# Mutating a minibinder against a bacterial primase/polymerase domain

The target is a bacterial DNA primase/polymerase bifunctional N-terminal domain-containing protein.

Target sequence: MDKKAWLDELYYKLGKQQYDFRVCGLKKQSDGEVISTRWRKYSEVCFPLEPWESKRIDWINNREVLPCEIVIDLEEKEGIGEIVERLRGWGVKFYIFETGSRGYHIHIFFKRTLNSHEKLKIIRTLGADEQKAHDGSLIALENTPHWKTGKIKEEIKWIYPINQ

Starting binder: SDDRRIAELFDAFLRAPREGPPATRRAADRLSAALEASDSRSPIYRRALDMAEVYQEFMKYPLGNQ

Modelled complex:
Amino acid sequence: MDKKAWLDELYYKLGKQQYDFRVCGLKKQSDGEVISTRWRKYSEVCFPLEPWESKRIDWINNREVLPCEIVIDLEEKEGIGEIVERLRGWGVKFYIFETGSRGYHIHIFFKRTLNSHEKLKIIRTLGADEQKAHDGSLIALENTPHWKTGKIKEEIKWIYPINQ
Amino acid sequence: SDDRRIAELFDAFLRAPREGPPATRRAADRLSAALEASDSRSPIYRRALDMAEVYQEFMKYPLGNQ
């Protein structure tokens, strides 16, 4: 899925147009310093974008976590299988990505806004590292080369056995 | 005891995902009923309650995309 299509899905489908999330571009300078563009709202940079204007968003490589979204950040494969089995068995829709840096992100979207305390409780209860529970945190944009490594943050479609 | 029964139902709830969503729902309902009937304040009660509450949040407010 291309970058614009995914940003649109985040806003319209997953975010239900309830939050005009911000995006930015991170870049590593030759001296190793990380700089950021000004944070811009999705509506300011993606509305309306003609097909020939797709290069105008090439600079975007990070986004806010949505208020209705939790992100579970796993640095190792240990525990991923258990969490994924649980979420599938619960019937919860989720997205799992290899981050392009090190580790994995699991994204879950709710019909309502969650505060930081609610997000932390859910992440802790699922057995994930609570240090990664950020309301309004920036994360690497999906389907986009990671600003540090250049490796694309790609969705992992693992198939787990279902109940027979 | 309440805590022994809660621990057994909690373990069944934790294993139910392997059987799929309907089995998980049934195990969650049985666990929740036991938690509601109990006045326990034990660590196992609290851990089971936290997990049951998180499950209910997912069932009540998921962005359903079936």

Every structure and every effect on binding described here is computed, not measured.

## Trial 1: Val54 to Gln

Val54, in the binder's third helix, rests against the target's Trp90, Ile122 and Thr125. Might a glutamine here be expected to weaken binding?

Prediction: Yes, much poorer binding is expected. The variant cannot be placed reliably on the target. A longer, polar side chain probably fits badly into this largely hydrophobic patch. The starting binder remains the working design, which changes only when a mutation improves on it.

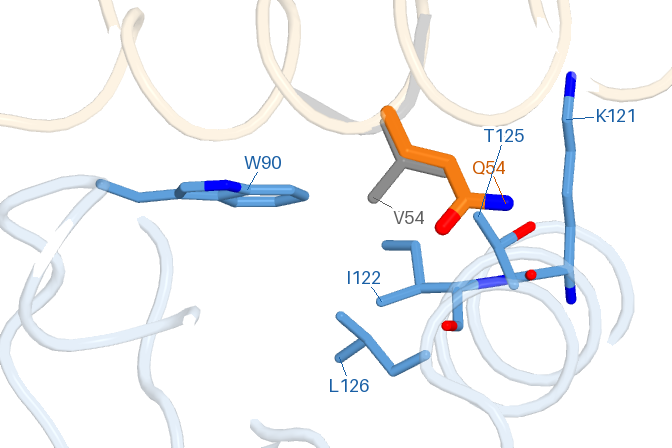
Val54 to Gln, laid onto the earlier pose near Trp90, Ile122 and Thr125, with the old side chain gray, the new one orange and target residues blue. Here and below, any dashes link polar atoms that lie close in one sampled model; the text follows the consensus of the predictions, so the two can differ.

## Trial 2: Tyr55 to Phe

Next along the helix, the binder's Tyr55 also lies against the target's Trp90. Would binding be better or worse with phenylalanine?

Prediction: Worse. The new ring still meets Trp90, so the contacts do not explain the decline. Only the hydroxyl is gone, which suggests that it contributes something.

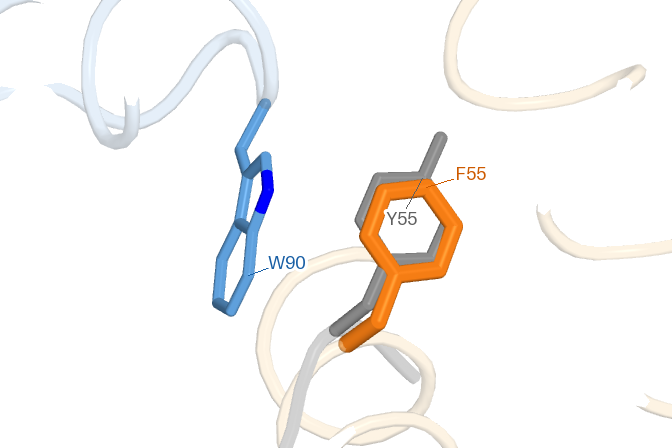
Tyr55 to Phe, beside the target's Trp90.

## Trial 3: Tyr55 to Arg

Suppose the same tyrosine, the neighbor of the target's Trp90, becomes arginine. Can you tell how binding shifts, if at all?

Prediction: It shifts downward. Arg55 keeps the contact. Arginine can stack on tryptophan, but its flexible, charged side chain may be a poor substitute for a rigid ring here.

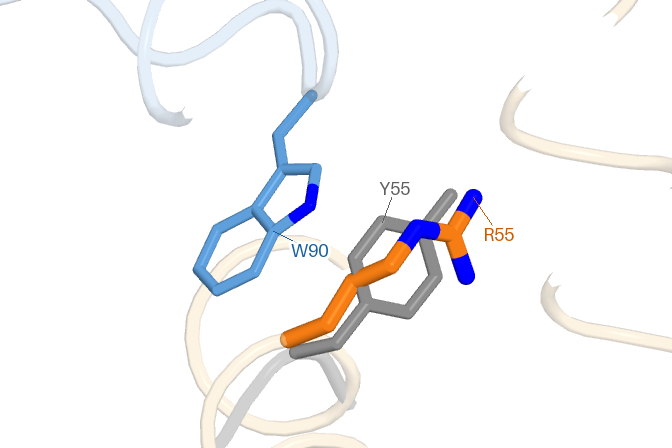
Tyr55 to Arg, with the target's Trp90.

## Trial 4: Leu63 to Pro

Leu63, in the loop after the binder's third helix, touches Phe109 on a target strand. Does proline represent an improvement?

Prediction: Yes, an improvement. Pro63 settles against the target's Val92 and Ile108 instead, and the binder's Pro62 now reaches the target's Lys111. Proline restricts the backbone and may hold the loop in a useful shape. This variant becomes the working design.

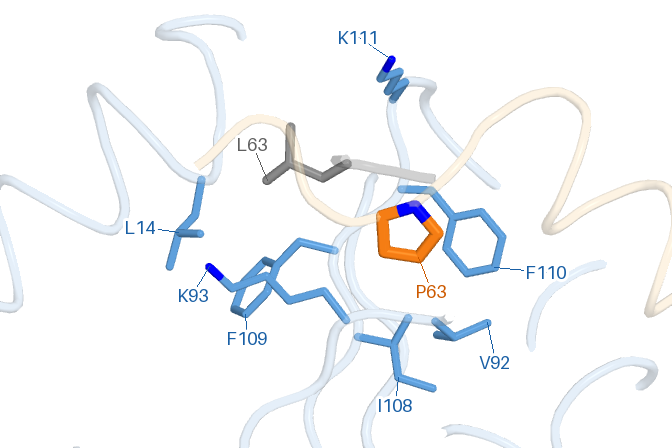
Leu63 to Pro, among the target's Val92, Ile108, Phe109 and Lys111.

## Trial 5: Asn65 to Thr

Near the end of the binder, Asn65 only grazes the target's Lys16. If your budget covers only variants that improve binding, does threonine qualify?

Prediction: It doesn't; binding goes down. Thr65 finds no lasting partner, and the target's Gly89 trades a contact with the binder's Pro21 for one with Thr24. These small changes leave the cause unclear.

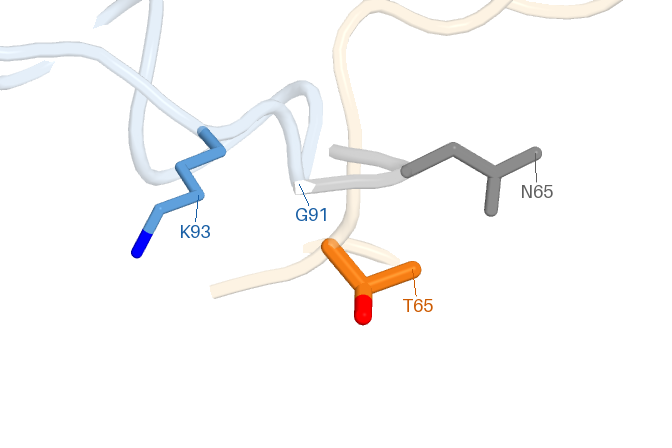
Asn65 to Thr near the target's Gly91 and Lys93, with the old binder laid onto the new pose.

## Trial 6: Pro63 to Ile

The working design's Pro63 sits against the target's Val92 and Ile108. Someone claims that isoleucine here would impair recognition. True?

Prediction: True, and severely. Ile63 touches the target's Lys111 instead. The binder's Pro62 loses that lysine, and its Phe58 loses the target's Leu126. Without proline's constraint the loop probably rearranges, and hydrophobic bulk does not compensate.

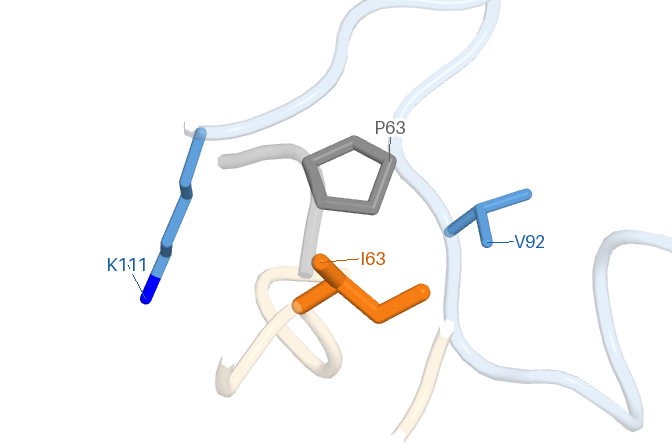
Pro63 to Ile near the target's Val92 and Lys111, with the old binder laid onto the new pose.

## Trial 7: Glu53 to Asp

Glu53, in the binder's third helix, forms a salt bridge with the target's Lys121. Might the aspartate variant bind more poorly?

Prediction: Yes, poorer binding is expected. The bridge survives, so charge is not the whole story. Aspartate is shorter and less suited to helices, and either difference could matter.

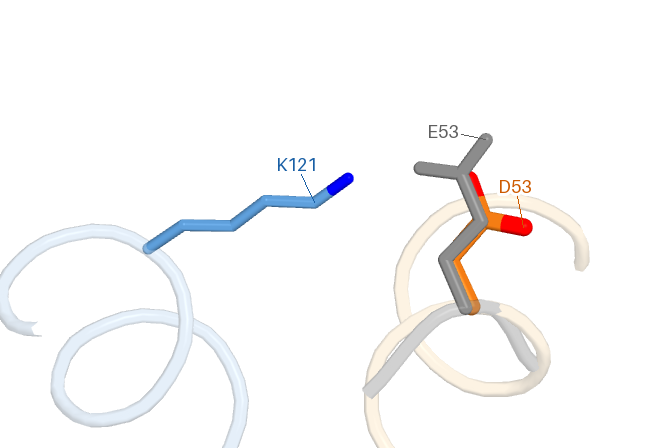
Glu53 to Asp, beside the target's Lys121.

## Trial 8: Phe58 to Met

The binder's Phe58, also in the third helix, occupies a hydrophobic pocket formed by the target's Trp90, Val92, Ile108, Phe110, Ile122 and Leu126. Is methionine better or worse?

Prediction: Worse, apparently. Met58 retains Trp90, Val92 and Phe110 but loses Ile108, Ile122 and Leu126, and the binder's Met51 comes away from Trp90. A slender chain seems unable to fill the pocket as a broad ring does.

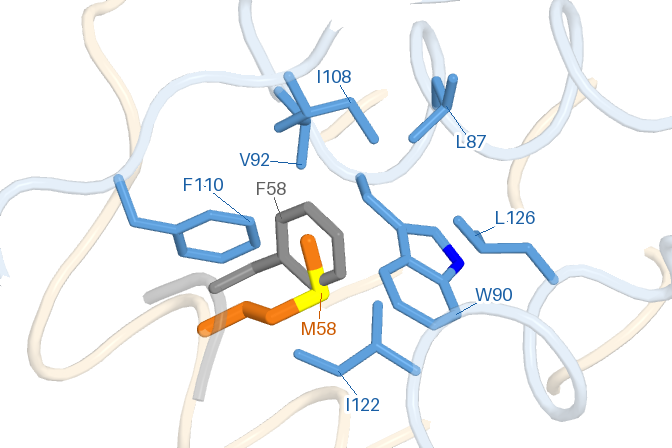
Phe58 to Met, surrounded by the target's Trp90, Val92, Ile108, Phe110, Ile122 and Leu126.

## Trial 9: Tyr55 to Leu

Return to the binder's Tyr55, which leans on the target's Trp90. Which way, if either, does leucine shift binding?

Prediction: Sharply downward. No dependable bound arrangement emerges. Phenylalanine and arginine both offer a flat group to the tryptophan, and branched leucine does not, which may explain the steeper fall.

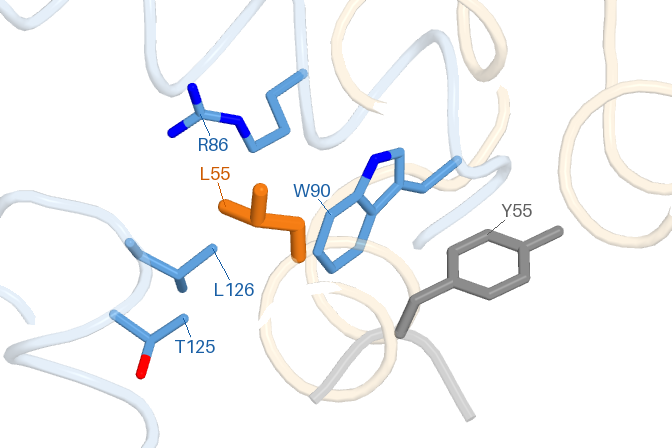
Tyr55 to Leu, laid onto the earlier pose near the target's Arg86, Trp90, Thr125 and Leu126.

## Trial 10: Asn65 to Asp

The binder's Asn65, with its faint touch on the target's Lys16, now becomes aspartate. Is this an improvement?

Prediction: No, a regression. Asp65 contacts the target's Leu14 but lies near its Glu9, where like charges may repel. Repulsion cannot account for neutral threonine, however. Both variants lose the contact between binder Pro21 and target Gly89, so asparagine may help the pose indirectly.

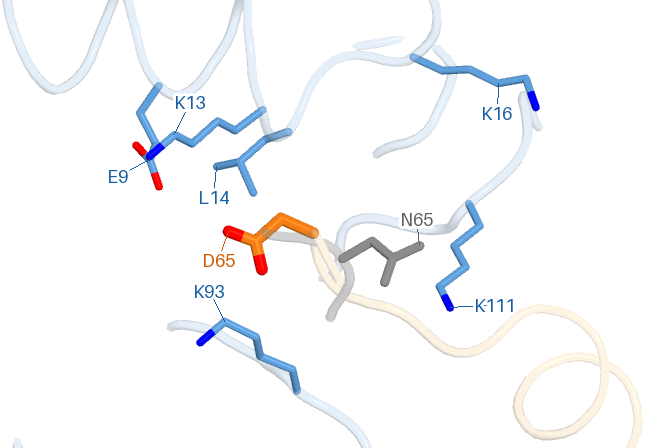
Asn65 to Asp, near the target's Glu9, Leu14 and Lys16.

## Trial 11: Glu57 to Arg

Glu57, in the binder's third helix, pairs with the target's Arg112 in a salt bridge. You can pay only for gains in binding. Does arginine make the cut?

Prediction: It doesn't; binding drops steeply. Arg57 forms a new bridge to the target's Glu118, but it also brings positive charge close to Arg112, and the binder's Phe58 loses the target's Leu126. Exchanging attraction for repulsion probably outweighs the new pairing.

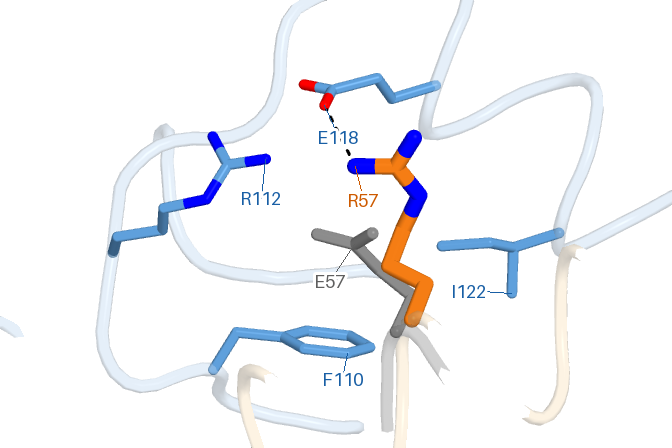
Glu57 to Arg, with the target's Arg112 and Glu118.

## Trial 12: Pro63 to Tyr

Consider again the binder's Pro63, against the target's Val92 and Ile108. Tyrosine here would impair recognition: true or false?

Prediction: True, recognition suffers. Tyr63 touches the target's Val92, Lys93 and Phe109 and hydrogen-bonds to the Lys93 backbone. Yet, as with isoleucine, the binder's Phe58 loses Leu126 and its Pro62 loses Lys111. New contacts at one position seem not to repay the disturbance around it.

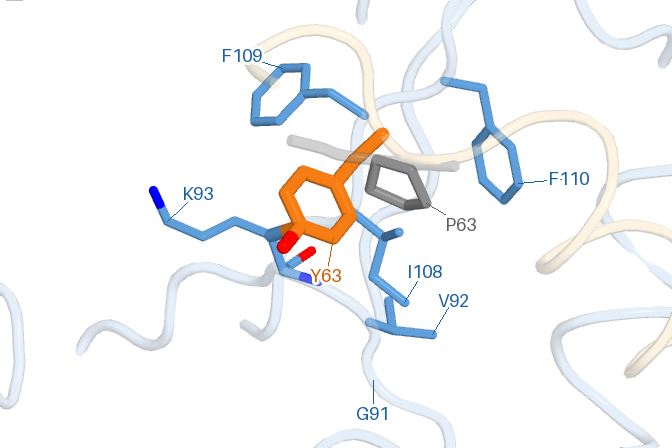
Pro63 to Tyr, alongside the target's Val92, Lys93 and Phe109.

## Trial 13: Tyr55 to His

Histidine offers a smaller, polar ring in place of the binder's Tyr55, next to the target's Trp90. Should we expect poorer binding?

Prediction: Yes, poorer. His55 still meets Trp90, and contacts even appear elsewhere, such as binder Met51 with target Arg86, so contacts alone give no explanation. Tyrosine's combination of a large ring and a hydroxyl may be what each replacement lacks.

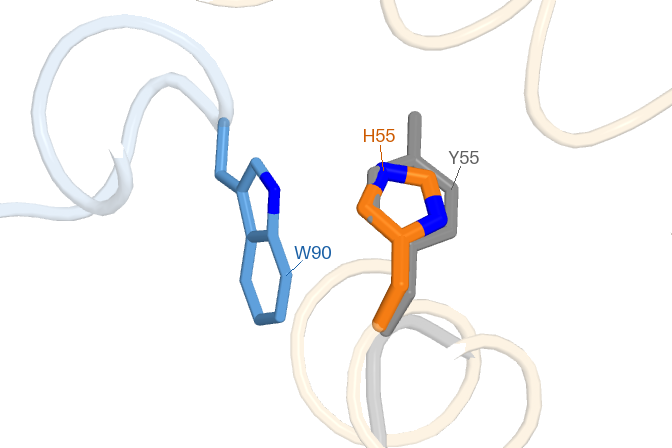
Tyr55 to His, next to the target's Trp90.

## Trial 14: Leu14 to Met

The binder's Leu14, in its first helix, just brushes the target's Arg86. With methionine in its place, would the binder hold the target more tightly or less?

Prediction: Less tightly. Met14 brushes Arg86 just as lightly, and the interface offers no clear reason. Leucine may help support the binder's own fold.

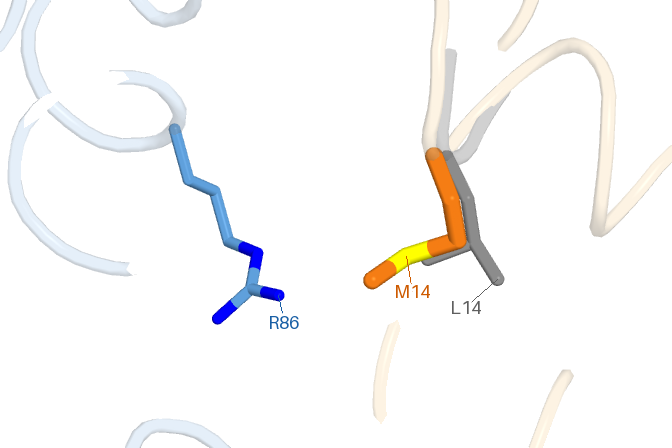
Leu14 to Met, near the target's Arg86.

## Trial 15: Arg18 to Asn

A turn further along that helix, the binder's Arg18 makes a salt bridge with the target's Glu85. How does binding move with asparagine, if it moves?

Prediction: It moves far downward. Asn18 has no consistent contact with the target, although the binder's Met51 gains one with Arg86. Short and neutral, asparagine cannot replace the bridge, which appears to be an important anchor.

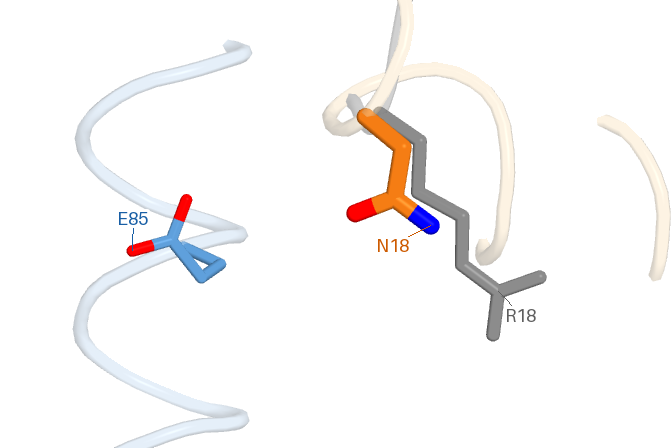
Arg18 to Asn, with the target's Glu85.

## Trial 16: Pro63 to Ala

Now alanine replaces the binder's Pro63, which contacts the target's Val92 and Ile108. Does that improve binding?

Prediction: No, it is a step back. Ala63 makes no persistent contact, and the binder's Pro62 again loses the target's Lys111. Small, branched and aromatic residues all trail proline, pointing to its backbone constraint as the likely advantage.

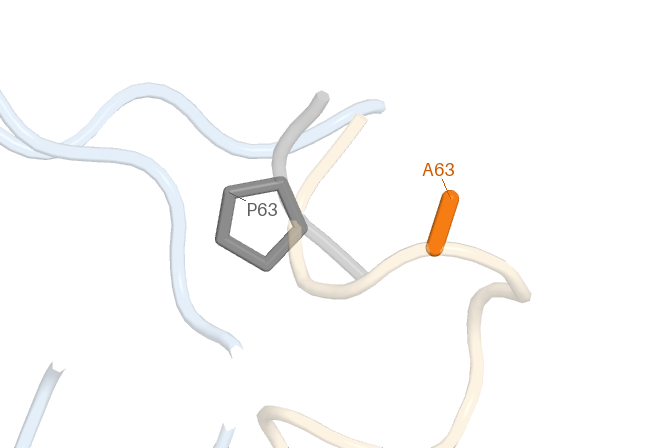
Pro63 to Ala, with the old binder laid onto the new pose and no target residue close enough to be drawn.

## Trial 17: Phe58 to Lys

The binder's Phe58 fills the target pocket that includes Trp90, Ile108 and Leu126. On a budget reserved for improvements, does lysine qualify?

Prediction: It doesn't; binding falls a long way. The variant has no trustworthy placement on the target. Lysine, like methionine, lacks the ring, and it would also bury a charge among hydrophobic residues, probably at a heavy cost.

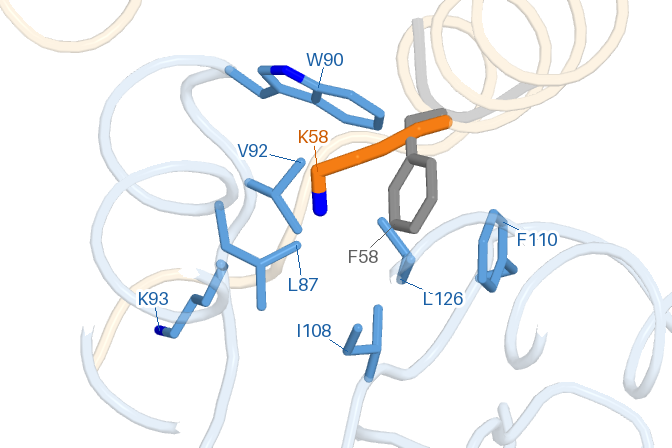
Phe58 to Lys, laid onto the earlier pose among the target's Trp90, Val92, Ile108, Phe110 and Leu126.

## Trial 18: Pro62 to Ala

Pro62, in the binder loop just before Pro63, rests on the target's Lys111. Alanine here would impair recognition. Is that true?

Prediction: Not true; recognition improves. Ala62 meets the target's Phe110, as does the binder's Tyr61, which also gains a backbone-to-backbone hydrogen bond with Lys111. Pro63 leaves Val92 and Ile108 for Lys111. Removing the proline at 62 may free the loop to lie along the target's backbone. The variant becomes the working design.

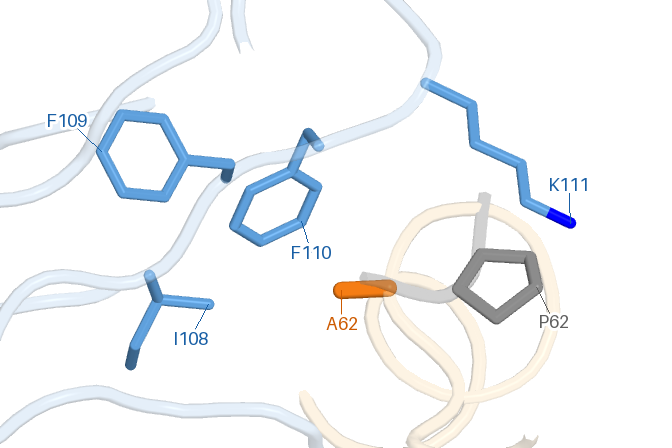
Pro62 to Ala, by the target's Ile108, Phe109, Phe110 and Lys111.

## What does this target want from a binder?

The best design carries Leu63 to Pro and Pro62 to Ala. It is predicted to bind far better than the starting binder, with a confidently modelled interface.

Final binder: SDDRRIAELFDAFLRAPREGPPATRRAADRLSAALEASDSRSPIYRRALDMAEVYQEFMKYAPGNQ

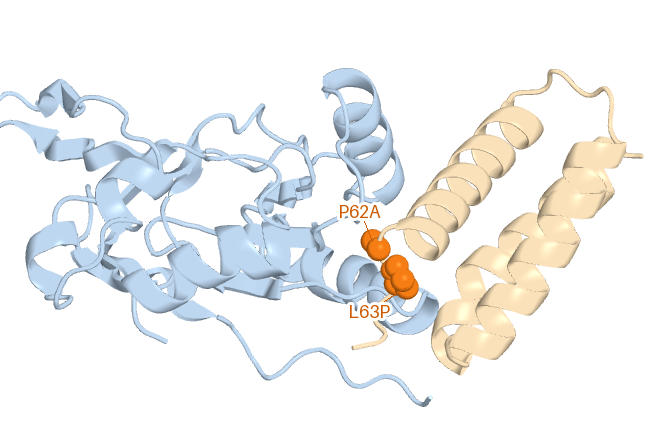
The whole final complex, with the target pale blue, the binder pale orange and the side chains that differ from the start as orange spheres.

The predictions favor a hydrophobic center built around the target's Trp90. On the binder, that means a compact nonpolar valine at 54, tyrosine at 55 and a pocket-filling phenylalanine at 58, with Phe13, Thr24, Met51 and Met59 also touching the tryptophan.

Around this center, they favor long side chains of complementary charge: binder Arg18 for target Glu85, Glu53 for Lys121 and Glu57 for Arg112. In the loop, they favor alanine at 62 followed by proline at 63. With that pair, the binder's Tyr61 and Gly64 form backbone hydrogen bonds to the target's Lys111 and Gly91, respectively.

The predictions argue against polar or charged residues at 54 and 58, replacing Tyr55, and shortening or reversing the salt-bridge partners. They also favor keeping the binder's Leu14 and Asn65, whose replacements fare worse even though both residues hardly meet the target.